# A helical minibinder against a Zavarzinia ArsR family regulator

The starting design is an 88-residue minibinder that lays two helices against an ArsR family transcriptional regulator from Zavarzinia. All structures and outcomes here are predictions, and none has been checked by experiment.

Starting design: SAEKEREIKELEKELEIYQFQISAGRKMLEKKEKRLERLKQRRESGEEVEEEIRRLEREIDDMKFILSIFEKHHKNAKEELEALKKQS

Target: MSGIAQAWTAALRITMLRLLEGLPGRAANESILTDGVRAYAIMASRDQIAAQLAWLDEAGLVTSEEVGGLTLATLTQRGVDVAQGIAQHPGVKRPSPKA

Predicted structure:
């Protein structure tokens, strides 16, 4: 994977985590997340969002549940810590300070 | 049919989740807007809270945007559910 693709993927992951962290219940399905990341100029397909949810689940940063034919992802405590910058994970870009 | 009934139940679950998140998100937004109003009063009394106000305004804008996404998906799922029920 090229360094640009790795950087883009790491940025998508932290964007998804920060989005989830700010939501009621810290959860959203892949359709919500696909639309949500576009506010941060990340144009990801539904399939790309689903692939990253699977990665985040394996990494222990979210848990997944099938609801209505969609994957509902919920942050774990470790996922919260990474989104807040309290913890780091090697596949996730470190969150920048809010400007 | 059995497939249609399953689709209806799945959409009803999806709608329930959206409704919960919309309701909870609106309460979160209301609390943030009340906090913003209190910060603006403190600024008028001379406190240096400009950065806190800017941060909170961005949080409010982000929450409004995300709520609009949930409301869009809720509306679409509700319309789909109504269409399925009319096919019976």
């Amino acid at each position: 994977m090229s360094g640009i693709a790795q950087a883009w993927t790491a940025a998508l992951r932290i964007t998804m985590l920060r989005l989830l962290e700010g939501l009621p219940g810290r959860a959203a399905n892949e359709s919500i997340l696909t639309d949500g990341v576009r506010a941060y100029a990340i144009m990801a397909s539904r399939d790309q969002i689903a692939a990253q949810l699977a990665w985040l689940d394996e990494a222990g940063l979210v848990t997944s549940e099938e609801v209505g034919g969609l994957t509902l992802a919920t942050l774990t405590q470790r996922g919260v810590d990474v989104a807040q910058g309290i913890a780091q994970h090697p596949g996730v870009k470190r969150p920048s300070p809010k400007a | 049919s059995a497939e249609k009934e399953r689709e209806i139940k799945e959409l009803e679950k999806e709608l329930e989740i959206y409704q919960f998140q919309i309701s909870a998100g609106r309460k979160m937004l209301e609390k943030k807007e009340k906090r913003l109003e209190r910060l603006k009063q403190r600024r008028e009394s001379g406190e240096e809270v400009e950065e806190e106000i800017r941060r909170l305004e961005r949080e409010i804008d982000d929450m409004k945007f995300i709520l609009s996404i949930f409301e869009k998906h809720h509306k679409n799922a509700k319309e789909e559910l109504e269409a399925l029920k009319k096919q019976s």

Binder helix 1 runs from target V67 and G68 to the loop at target P24, with hydrogen bonds from its Y18 and Q21 along the way. Helix 2 covers a hydrophobic patch formed by target L19, L23 and I32, while binder K72 and H73 pair with target D35.

## 1. I66F

Binder I66, in helix 2, rests against target L19 and L23. The variant with I66F should bind more avidly than the starting design, and it becomes the parent, the design on which further substitutions are made. The ring meets the same two leucines and probably fills the space beside them more completely.

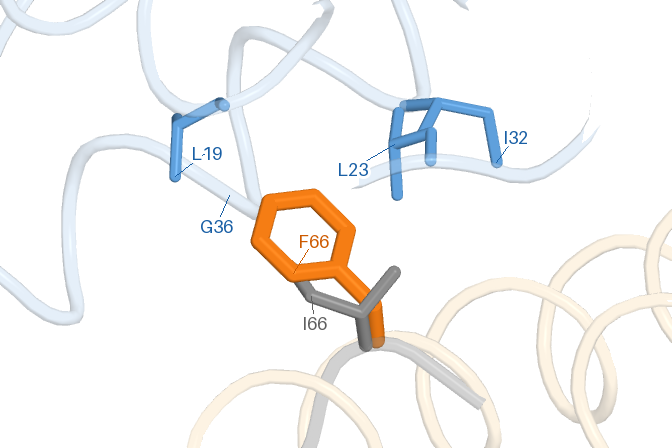
I66F beside target L19, L23, I32 and G36, with the old side chain gray, the new one orange and target residues blue. In every panel, a dashed line is a polar contact in that particular model; the text goes by what most predictions agree on, which may be fewer bonds.

## 2. Y18H and F65D

Binder Y18 hydrogen-bonds to target N29 and leans on target I32, while binder F65 covers target A39. With Y18H and F65D, the binder's hold is predicted to loosen sharply, so the parent stays. No reliable pose emerges. A lost hydrogen bond or a carboxylate against a nonpolar surface could each be responsible.

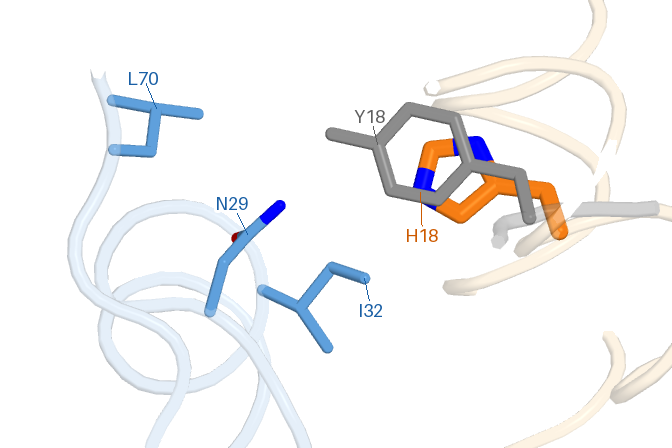
Y18H with target N29, I32 and L70.

## 3. I17N

I17N replaces a helix 1 isoleucine that sits on V67 in a target strand. It makes for a far worse predicted binder and is dropped. The variant cannot be placed with confidence, but a polar amide is plausibly a poor partner for valine.

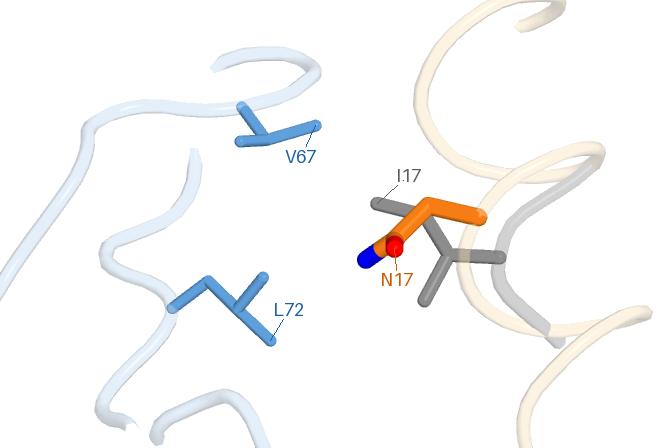
I17N, laid onto the parent's pose, with target V67 and L72.

## 4. A24G

Binder A24 sets its methyl group against target P24. The A24G variant should bind about as avidly as the parent, which is retained. Glycine only grazes the proline, suggesting that the methyl contributes little.

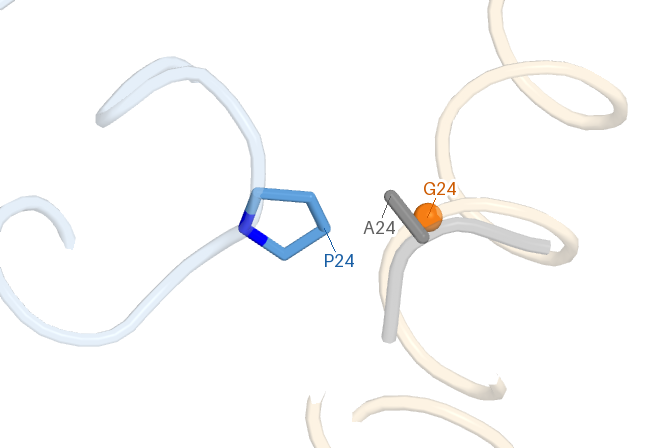
A24G next to target P24.

## 5. F65Q

F65Q exchanges the ring over target A39 for a neutral polar side chain. The binder's hold is expected to stay much the same, and the parent stands. Glutamine hardly reaches the alanine, so an aromatic contact seems dispensable here.

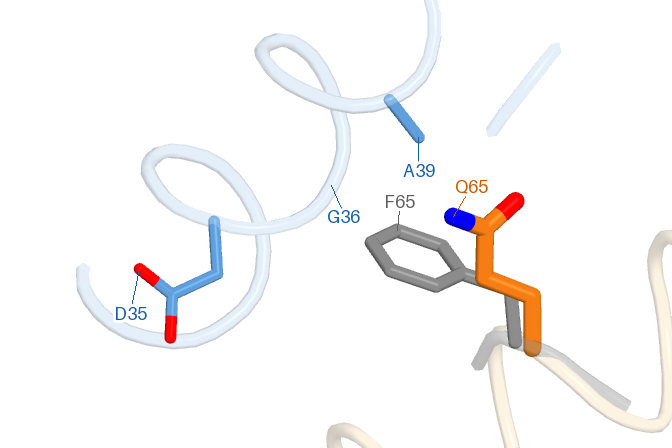
F65Q with target D35, G36 and A39.

## 6. M63R

Binder M63, in helix 2, brushes target G22 and P24. M63R makes for a worse binder in the prediction and is set aside. Arginine hydrogen-bonds to the backbone of target G22, and binder F20 gains contact with target P24. These gains do not explain the result, though partly burying a charge may cost more than they return.

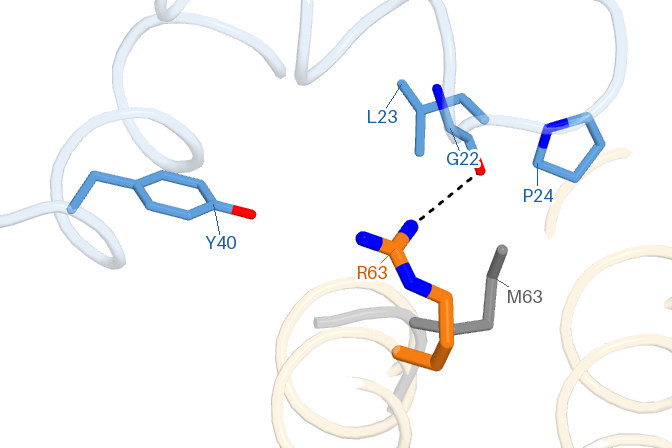
M63R with target G22, L23, P24 and Y40.

## 7. D62Y

Binder D62, in helix 2, hydrogen-bonds to target Y40. With D62Y, predicted binding is about as strong as the parent's, and aspartate stays. Tyrosine lies against target L19 and G22 and hydrogen-bonds to that leucine's backbone, apparently an even trade for the old bond.

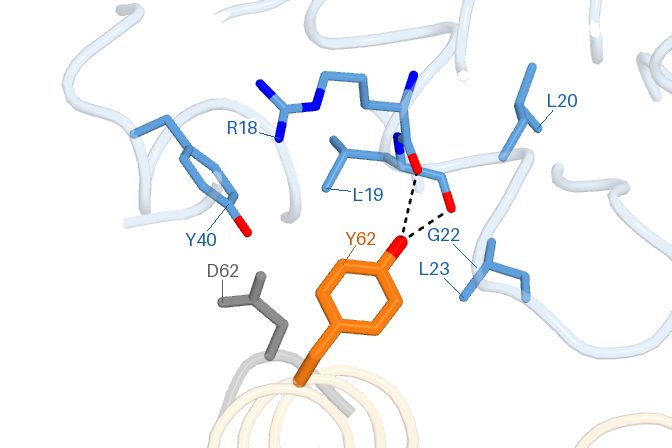
D62Y with target R18, L19, L20, G22, L23 and Y40.

## 8. G25E

Binder G25, in helix 1, makes glancing contact with target P24. Once G25E is present, the modelled grip weakens greatly, and the parent is kept. No dependable pose is found. Glutamate may crowd the target loop while bringing a charge to a nonpolar surface.

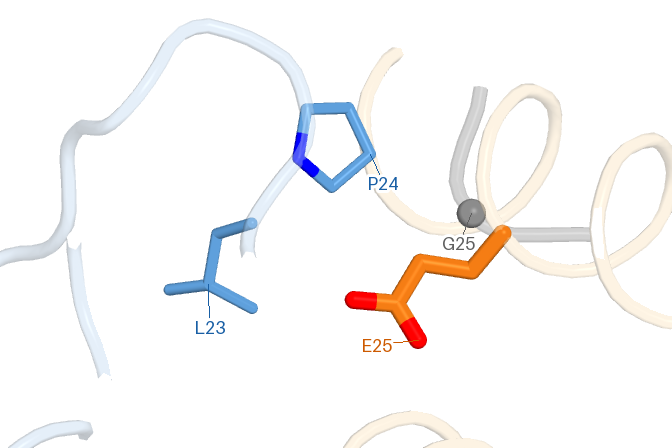
G25E with target L23 and P24.

## 9. F65L

F65L puts an aliphatic side chain in place of the ring on target A39. It makes for a better predicted binder and joins I66F in the parent. The contact partner is unchanged, so the reason is uncertain. Leucine may fit this surface more neatly, and it also favors helix formation.

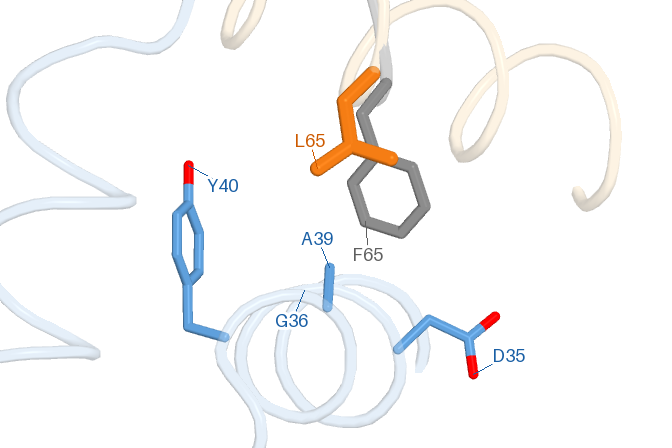
F65L with target D35, G36, A39 and Y40.

## 10. L15I and I17L

Binder L15 has no lasting target contact, while I17 rests on target V67. The variant with L15I and I17L should bind about as well as the parent, and neither is carried forward. Binder I15 stays out of the interface, and L17 shifts to target L72. One hydrophobic contact seems to replace another.

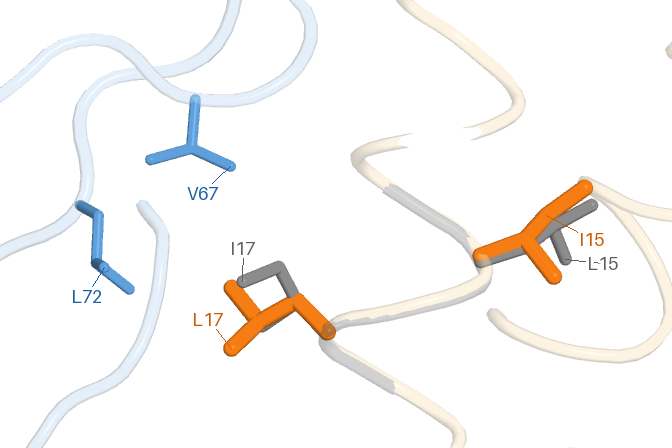
I17L and L15I with target V67 and L72.

## 11. F70M

Binder F70, in helix 2, bridges target L23 and I32. F70M is expected to loosen the binder's hold and is not kept. Methionine retains only target I32, although binder E10 gains a hydrogen bond to the backbone of target G68. Spanning the patch probably takes the breadth of a ring.

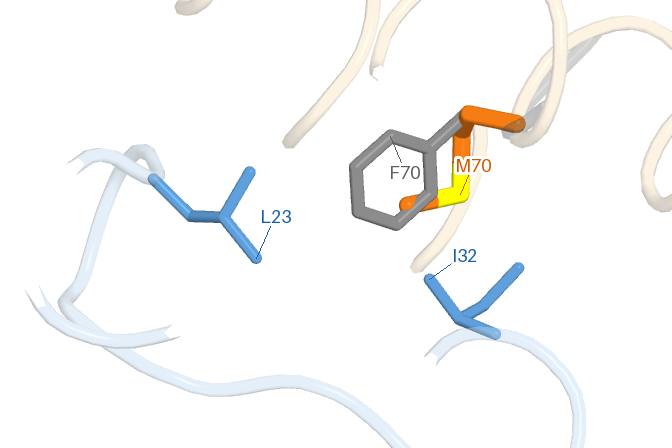
F70M with target L23 and I32.

## 12. G25F

G25F places a large nonpolar group where glycine skims target P24. The computed result is a worse binder, so glycine remains. The ring does contact target L23 and P24, but since glutamate also fares poorly, bulk here may hinder the close approach of helix 1.

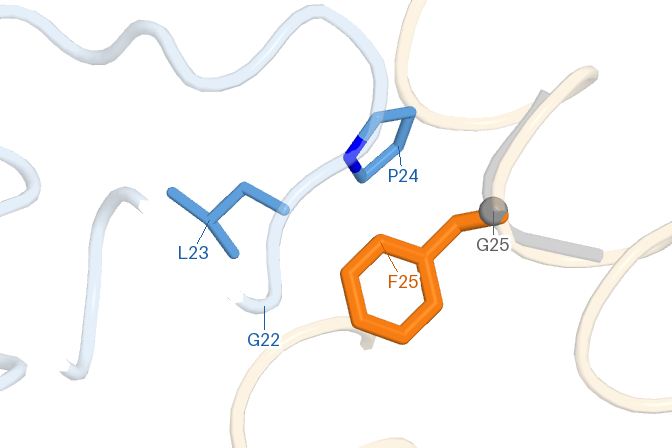
G25F with target G22, L23 and P24.

## 13. D62F

D62F removes the aspartate that bonds to target Y40. This variant should bind more avidly than the parent and takes its place. The ring covers target L19, G22 and L23. Binder L65 now also reaches target Y40, and binder F66 adds target I32 and G36. Lacking tyrosine's hydroxyl, phenylalanine may let helix 2 settle more snugly onto the patch.

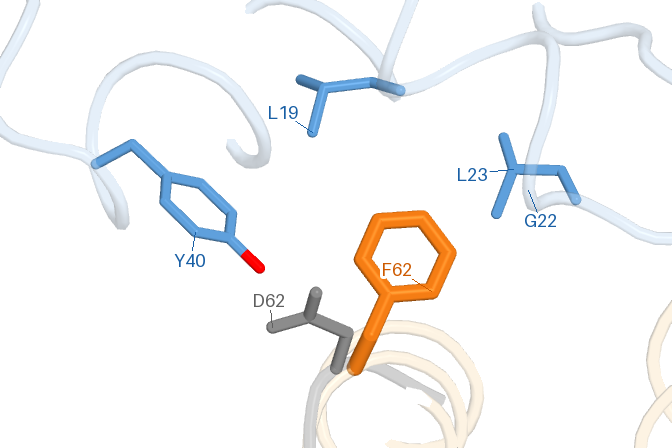
D62F with target L19, G22, L23 and Y40.

## 14. H73F

Binder H73 lies against target S31 and I32 and hydrogen-bonds to target D35. With H73F, the hold is predicted to slacken, and the parent is unchanged. Phenylalanine touches all three residues but cannot form the bond, which likely leaves the carboxylate less well satisfied.

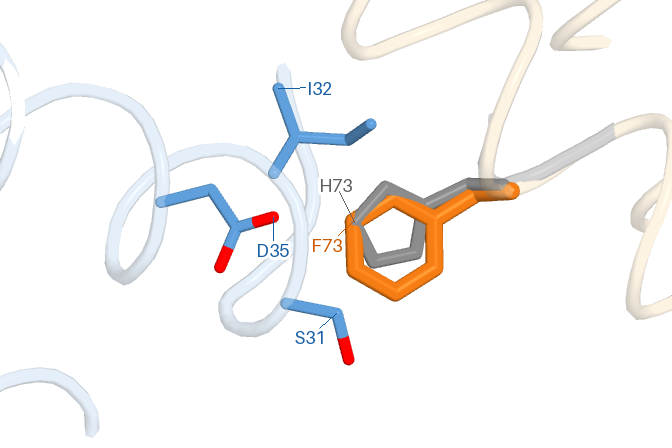
H73F with target S31, I32 and D35.

## 15. I17A and Y18N

I17A and Y18N shorten two helix 1 neighbors, the first touching target V67 and the second target N29 and I32. Together they make for a much poorer predicted binder and are discarded. Alanine scarcely reaches target V67, and asparagine only grazes target N29. Lost reach is the likely cause, though each substitution's share is unknown.

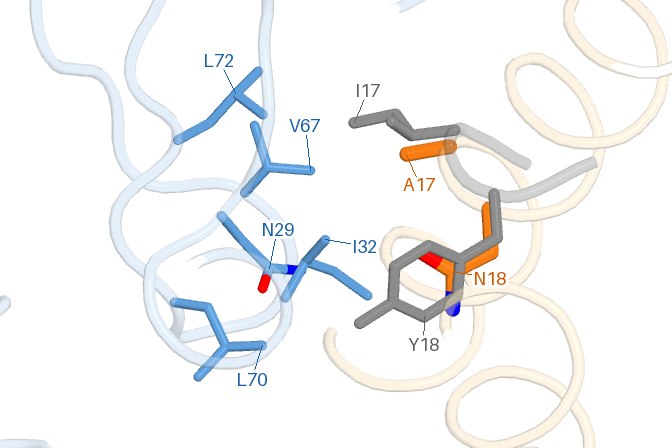
Y18N and I17A with target N29, I32, V67, L70 and L72.

## 16. K13A and E14Q

In helix 1, binder K13 lightly touches target V67, and binder E14 skims target V67, G68 and L70. The variant with K13A and E14Q should bind more tightly than the parent, and both are carried forward. Binder A13 remains marginal, whereas Q14 nestles against target G68 and L70 and hydrogen-bonds to that glycine's backbone. An amide can donate a hydrogen bond where a carboxylate cannot, which may help, but neither substitution is tested alone.

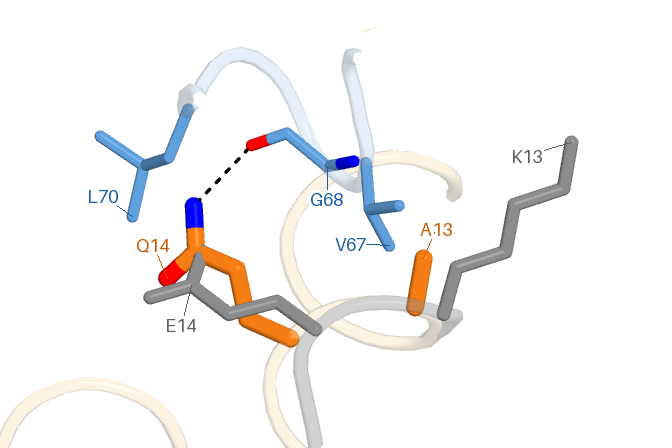
E14Q and K13A with target V67, G68 and L70.

## 17. F66L

Binder F66 now contacts target L19, L23, I32 and G36. With F66L, the binder's hold is expected to loosen greatly, so phenylalanine stays. Leucine keeps only target L23. Binder F62 also loses target L23, and binder M63 loses target P24, suggesting that the ring at 66 helps seat its neighbors.

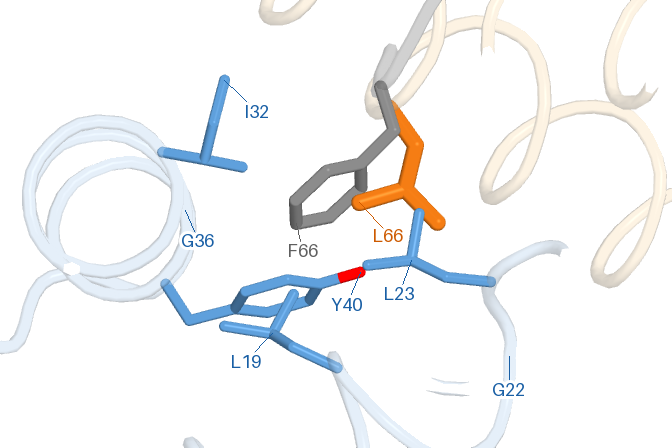
F66L with target L19, G22, L23, I32, G36 and Y40.

## What this target wants from a binder

The best design carries K13A, E14Q, D62F, F65L and I66F. It is predicted to bind far better than the starting design, with a confidently modelled interface.

Final design: SAEKEREIKELEAQLEIYQFQISAGRKMLEKKEKRLERLKQRRESGEEVEEEIRRLEREIDFMKLFLSIFEKHHKNAKEELEALKKQS

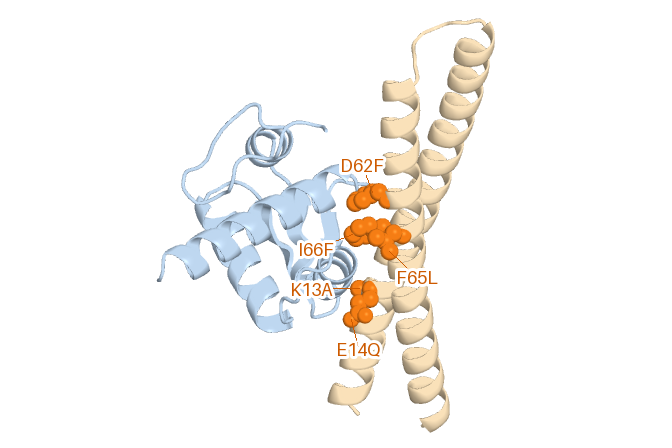
The final complex, with the target pale blue, the binder pale orange and side chains that differ from the start as orange spheres.

The predictions favor phenylalanines at binder positions 62, 66 and 70, covering target L19, L23 and I32, with leucine at binder position 65 over target A39. Beside this patch, they favor a hydrogen-bonding side chain such as histidine at binder position 73 to meet target D35.

On helix 1, they favor isoleucine or leucine at 17 and glycine at 25. Binder Y18 and the A13/Q14 pair also look favorable, though the evidence comes from double substitutions. The backbone-directed hydrogen bonds of binder Q21 and the salt bridge of binder K72 persist, but neither position is varied.

The predictions argue against shrinking the binder's rings at 66 and 70, placing a polar residue at 17, adding bulk at 25 or putting arginine at 63. As the last two show, extra contacts alone do not ensure better predicted binding.